# Side-chain changes in a minibinder against ribonuclease VapC

Our target was the bacterial ribonuclease VapC: MTAYVDTSVILRILLREPNPVGVWGKWQRAFSSNLWRVEALRTVDRLRLSGDLSDQEVADLVSDIRVVHETLAIHPLTERILQRASETFPTVVGTLDAIHLATALAIREAEPIDLLLTHDAQLGTAARSLGFSVLGVRTG

We started from this minibinder: SEEAEKKAAKKRTFLMAVEKGAAFQYVMVKLMFRHELEPGGDPKKLRSHIADLEQLLKEFEAHMAEVEKFKKEVQ

The two are predicted to dock like this:
Amino acid sequence: MTAYVDTSVILRILLREPNPVGVWGKWQRAFSSNLWRVEALRTVDRLRLSGDLSDQEVADLVSDIRVVHETLAIHPLTERILQRASETFPTVVGTLDAIHLATALAIREAEPIDLLLTHDAQLGTAARSLGFSVLGVRTG
Amino acid sequence: SEEAEKKAAKKRTFLMAVEKGAAFQYVMVKLMFRHELEPGGDPKKLRSHIADLEQLLKEFEAHMAEVEKFKKEVQ
Repeated sequence: MTAYVDTSVILRILLREPNPVGVWGKWQRAFSSNLWRVEALRTVDRLRLSGDLSDQEVADLVSDIRVVHETLAIHPLTERILQRASETFPTVVGTLDAIHLATALAIREAEPIDLLLTHDAQLGTAARSLGFSVLGVRTG
Repeated sequence: SEEAEKKAAKKRTFLMAVEKGAAFQYVMVKLMFRHELEPGGDPKKLRSHIADLEQLLKEFEAHMAEVEKFKKEVQ
């Protein structure tokens, strides 16, 4: 079983937010986009500038992001992915979500992706419209 | 043969991806476990994370057996 993991799943854990994804050990491989680290580091920078993080917390988060990036299977941002992200999707998506979906679609061409993990409802709805099984979006 | 080499390369790529998937999940669970060790942590969540780590270890042991089998096949 192979999962695609977006940035929101990783950040919820790194930032100690409630209700992280709870299905660990159920899938053998995990992929994400090379974009995830940009999103994560931009978030840390925003939190630092707003006064929400101490210098030590910033250092720890940057180190954790690096470790996660080294352990996660990262798919490159190819021109084909960028082209697909620029095309239509069945439901509303923003640019970053479109890149995640295009990346998941590209991986699915080479191997099955059973699961897309996200906490973002808009991304989750679009992923379901494309035939992914989605976890991490509350339904109730 | 060319077909045998293609099959071995595909298998090697798959085994490496499984190894990375195990490492990623370990890091995520470890971080959640450490968070629960701080004041206000929940013992039920700690127990759940231990169960997740035990499952990951079991899967990793099976993976290492596959890696050893693969190494013998390509020697």

Every structure and binding outcome here came from computation, not measurement.

## Candidate 1

We begin with V18Y+M28V+H35Q, which badly underperformed the starting design, our reference, in silico. On the binder's first helix, V18 had rested against the target's Q28 and R29, M28 had nestled among the target's I10, I13, W24 and V68, and H35 had hydrogen-bonded to target R16. The candidate had no reliable predicted binding mode. A short valine may have underfilled methionine's hydrophobic site, but any of the mutations could have contributed.

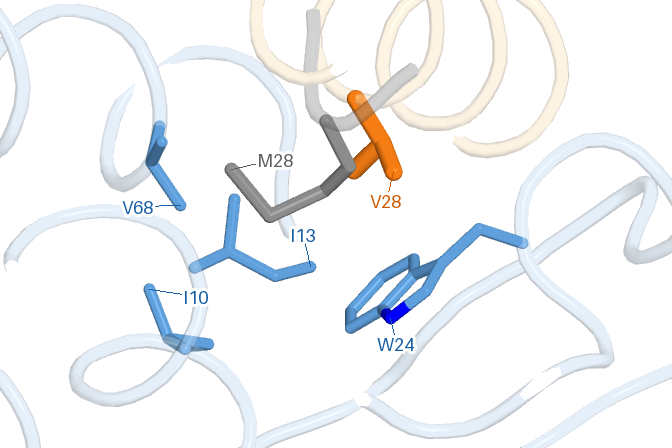
M28V is shown with the old side chain in gray, the new one in orange, and target residues I10, I13, W24 and V68 in blue. Dashes in these pictures mark polar contacts in a single prediction; some don't hold up in repeat predictions, and the text doesn't count them.

## Candidate 2

A17L+A22K+E38R underperformed the reference in silico by a wide margin. The binder's A17 had touched target R29, its A22 had grazed target Q28, and its loop residue E38 had formed a salt bridge with target R16. The new contacts were uncertain, though putting one arginine opposite another plausibly turned attraction into repulsion.

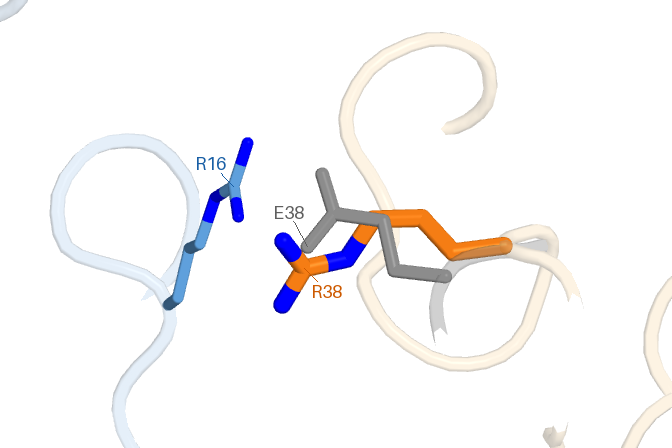
E38R is laid onto the reference pose beside target R16.

## Candidate 3

With F24L+Q25M+Q55D, the design heavily underperformed in silico. Consider what had been there. Binder F24 had filled a largely hydrophobic pocket lined by the target's V5, I10, W27, A30, V68, T71 and L72. Binder Q25 had lain against the target's W24 and W27 while hydrogen-bonding to the backbone of G25 and W27, and Q55, on the binder's second helix, had touched that same glycine. Leucine offered less bulk and methionine lacked the amide, but without a dependable complex these remained possible explanations.

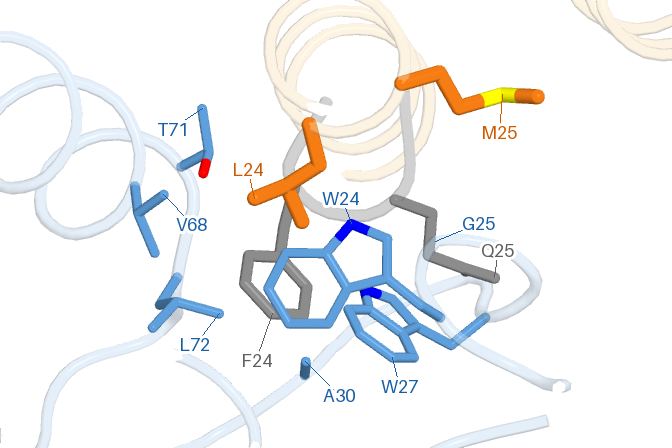
F24L+Q25M appears among target residues W24, G25, W27, A30, V68, T71 and L72.

## Candidate 4

The single mutation G21Y greatly underperformed in silico. The binder's glycine had only brushed the target's Q28, R29 and A30, and the tyrosine version could not be placed convincingly. Why would such a light contact matter? Probably the first helix passed so close to the target here that a ring had no room.

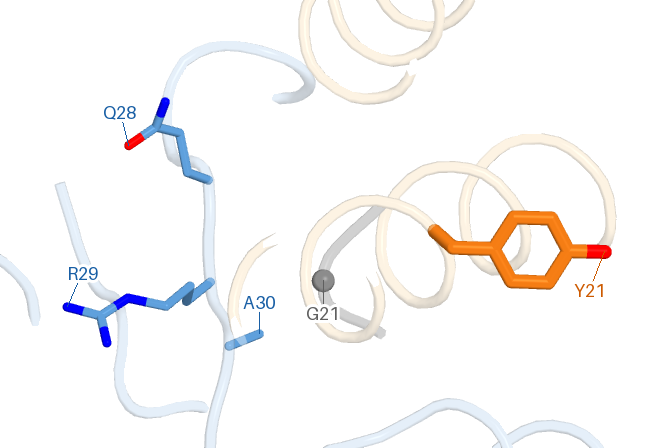
G21Y is superimposed on the reference pose near target Q28, R29 and A30.

## Candidate 5

Next came A17K+E38Y+E59G, which severely underperformed in silico. Lysine brought positive charge to a position facing target R29, tyrosine removed the charge that had paired with target R16, and glycine may have loosened the second helix where binder E59 had skimmed target G25. No trustworthy arrangement emerged to separate these effects.

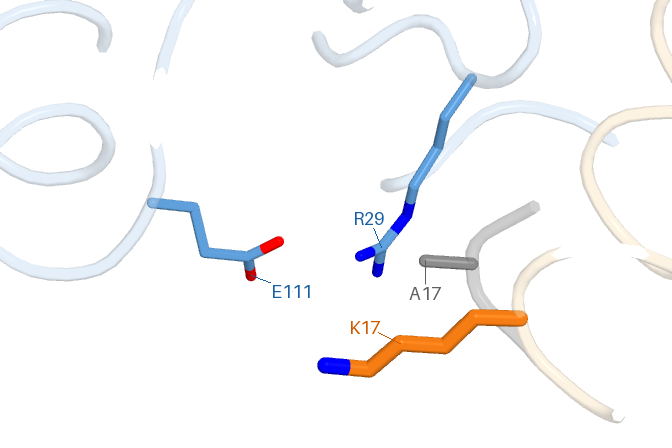
A17K is shown with target R29 and E111.

## Candidate 6

F14Y+G21S+Q25I also underperformed sharply in silico, and its placement was unresolved. Binder F14 had leaned on target R29, and tyrosine added only a hydroxyl. Serine may have crowded the close approach at binder position 21, while isoleucine could not reproduce glutamine's hydrogen bonds to the target backbone.

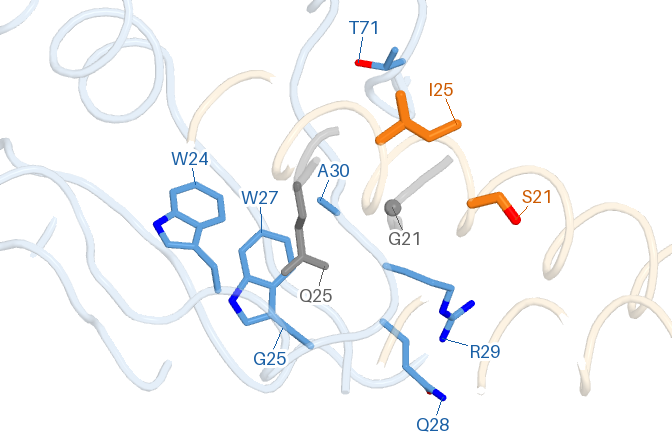
G21S+Q25I is laid onto the reference pose near target W24, G25, W27, Q28, R29 and A30.

## Candidate 7

For A17Y+Q25V+V29F, the in silico result was a large underperformance. Rings replaced the binder's small A17, beside target R29, and its V29, against target W24, while valine removed the amide at position 25. Crowding and lost hydrogen bonds were both reasonable suspects, but the modelled complex was too uncertain to tell.

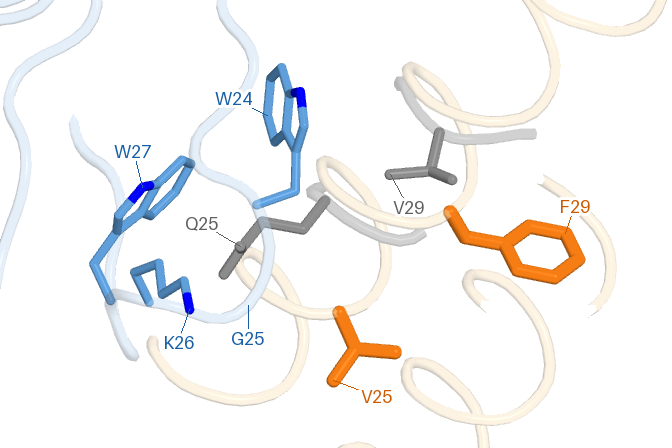
Q25V+V29F is overlaid on the reference pose beside target W24, G25, K26 and W27.

## Candidate 8

V27I underperformed the reference in silico, plainly but less drastically. Like valine, isoleucine sat against target V67. Elsewhere, binder H35 gained a hydrogen bond to the backbone of target I13, and binder K20 lost contact with target A73. The extra carbon may have nudged the helix, although the contacts did not clearly explain the decline.

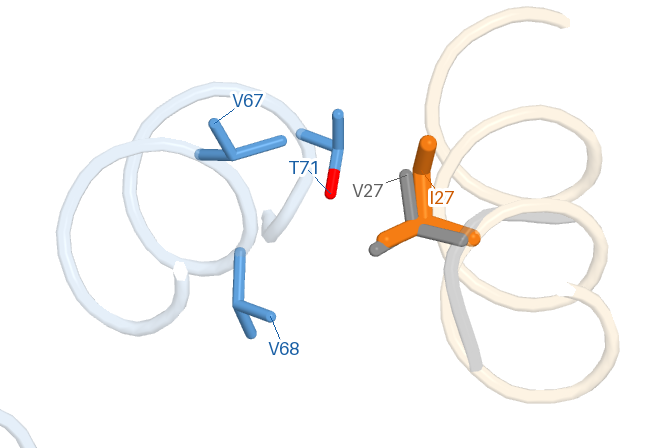
V27I appears beside target V67, V68 and T71.

## Candidate 9

The combination K20M+M32F+E59Q underperformed by a long way in silico. Binder K20 had hydrogen-bonded to the backbone of target E70 and lain along T71 and A73, while binder M32 had fitted between the target's I13, P20 and W24. Methionine could not supply lysine's bond, and a rigid phenylalanine may have suited position 32 poorly. With no credible pose, the effect of binder Q59 near target G25 stayed unknown.

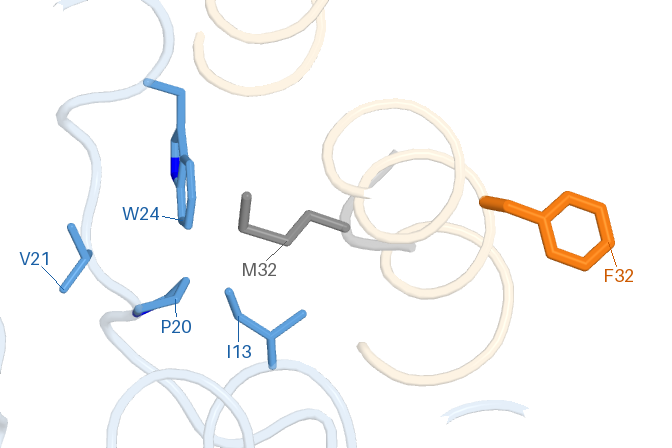
M32F is laid onto the reference pose among target I13, P20, V21 and W24.

## Candidate 10

On its own, V29A strongly underperformed in silico. The binder's valine had pressed against target W24, and trimming it left no well-defined complex. We can infer that even this modest hydrophobic cover for the tryptophan mattered.

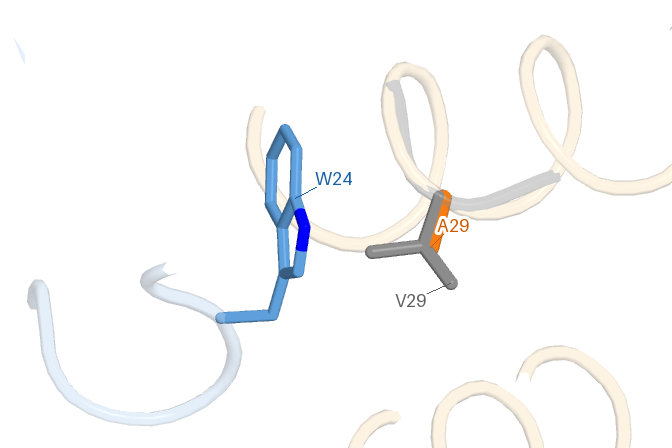
V29A is shown next to target W24.

## Candidate 11

K20H+M28L+H35Q gave another steep underperformance in silico. It altered the binder side chains that had hydrogen-bonded to target E70 and R16, and put a branched leucine where flexible methionine had reached toward target I10, I13, W24 and V68. Shape may have counted alongside hydrophobicity, but the mutations were not separated and the new geometry was unreliable.

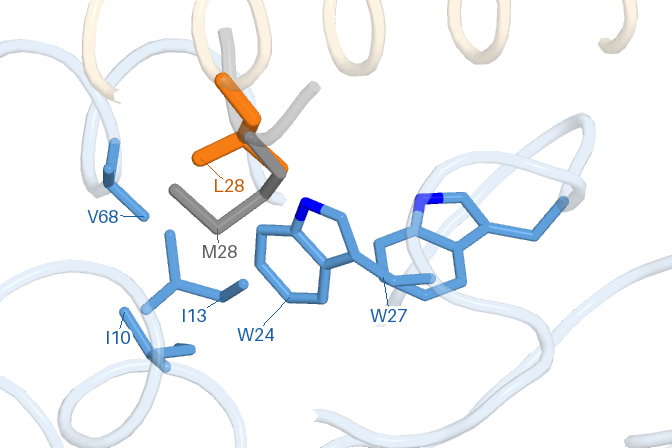
M28L appears among target I10, I13, W24, W27 and V68.

## Candidate 12

What about Q25D alone? In silico it underperformed dramatically, with no convincing fit to the target. Aspartate was shorter than glutamine, charged, and without a side-chain hydrogen-bond donor, so it probably could not maintain the bonds to the backbone of target G25 and W27. This time the damage could be assigned to binder position 25.

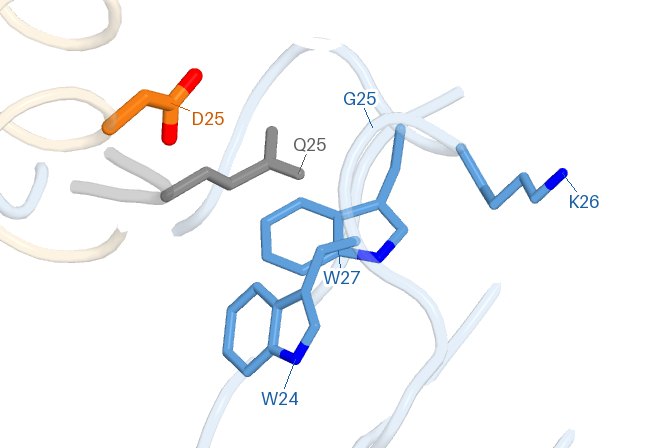
Q25D is superimposed on the reference pose by target W24, G25, K26 and W27.

## Candidate 13

Carrying Q25F+L31P+D52N, this candidate far underperformed the reference in silico. Phenylalanine removed the glutamine amide, and asparagine neutralized binder D52, a neighbour of target W24. Proline risked distorting the first helix where binder L31 had just reached the target's I13, L14 and D64. The prediction settled on no clear complex, leaving the cause open.

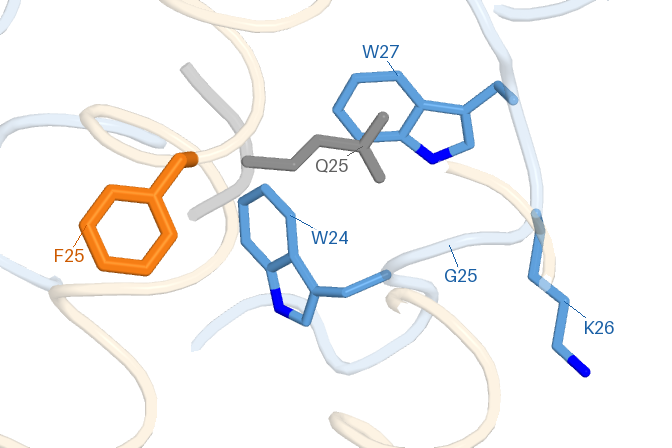
Q25F is overlaid on the reference pose near target W24, G25, K26 and W27.

## Candidate 14

A17G+Q25E+E38D underperformed severely in silico and could not be positioned reliably. Glycine removed the methyl group that had met target R29. Glutamate kept glutamine's length but not its ability to donate hydrogen bonds, and aspartate kept the charge facing target R16 but shortened its reach. Any of these might have hurt, and the starting design remained the reference.

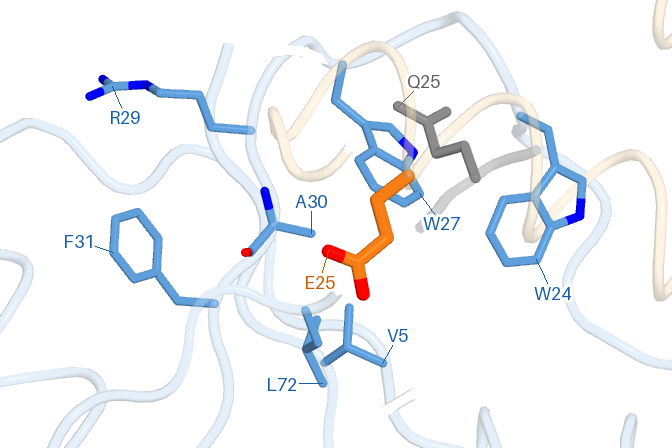
Q25E is laid onto the reference pose with target V5, W24, W27, R29, A30, F31 and L72.

## Candidate 15

With F14Y+L31I+E59N, the design outperformed the reference in silico by a wide margin. Binder Y14 leaned on target R29, as phenylalanine had. Binder I31 sat firmly against the target's I13, L14 and D64, which leucine had only grazed. On the second helix, binder N59 turned a marginal contact with target G25 into a hydrogen bond to its backbone.

Isoleucine's branching may have fitted that surface better, and asparagine's short, neutral amide may have suited the target loop. No mutation was tested alone, however, and F14Y had also appeared in candidate 6. All three were carried forward in the new reference.

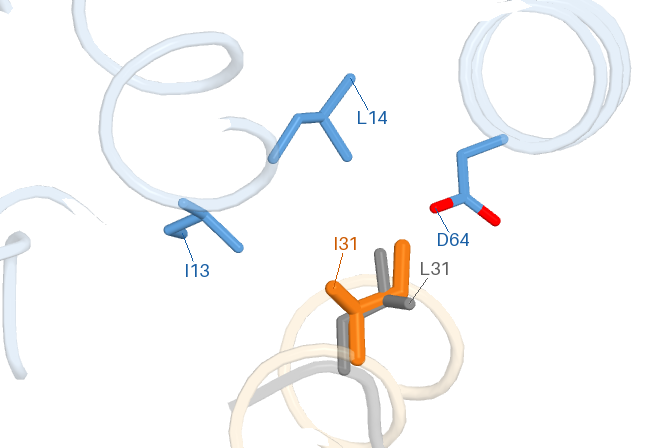
L31I is shown with target I13, L14 and D64.

## Candidate 16

Added to that reference, A17Q clearly outperformed it in silico and was kept. Alanine had simply touched target R29, whereas glutamine also hydrogen-bonded to it and reached target F31. Nearby, binder K20 gained a hydrogen bond to the backbone of target L72 and lost contact with A73. A longer, neutral, polar side chain apparently suited the arginine. Leucine, lysine, tyrosine and glycine had appeared here only alongside other mutations, so their own effects remained unknown.

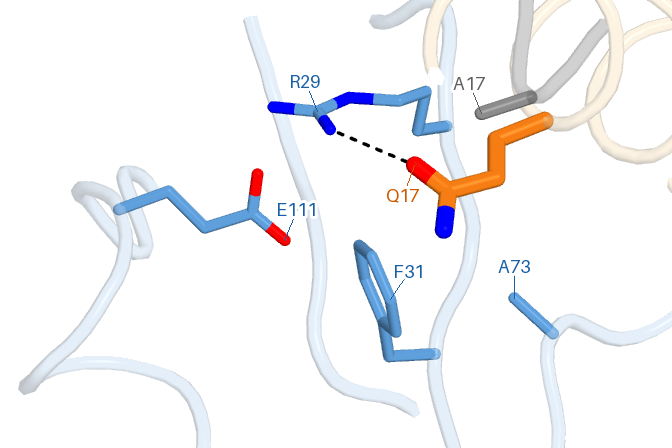
A17Q appears beside target R29, F31, A73 and E111.

## What the predictions favored

The best design overall carried F14Y+A17Q+L31I+E59N and far outperformed the start in silico: SEEAEKKAAKKRTYLMQVEKGAAFQYVMVKIMFRHELEPGGDPKKLRSHIADLEQLLKNFEAHMAEVEKFKKEVQ

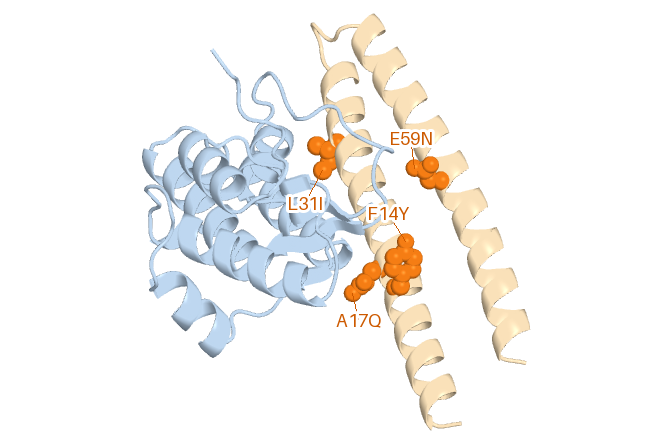
The whole final complex is shown with the target in pale blue, the binder in pale orange, and the side chains of F14Y+A17Q+L31I+E59N as orange spheres.

So what did VapC want? Its confidently predicted interface centred on a hydrophobic face of the binder's first helix: aromatic F24 in the pocket, flexible M28 and M32 beside target I13 and W24, V29 against that tryptophan, and I31 against target I13 and L14. The predictions also favored glycine at binder position 21 and valine over isoleucine at 27.

Around that core, they favored hydrogen bonds to the target backbone, from binder K20 to E70 and L72, from binder Q25 to G25 and W27, and from binder N59 to G25. Charged target residues had polar partners: R29 met binder Q17, R16 met binder H35 and E38, and D64 formed a salt bridge with binder R34.

The clearest things to avoid, by these predictions, were a large ring at binder position 21, aspartate at 25 and alanine at 29. Candidates that replaced binder K20, F24, M28, M32, H35 or E38 also fared poorly, although always with other mutations present. Overall, the predictions favored preserving the core and offering neutral amides to the target's polar groups at its edges.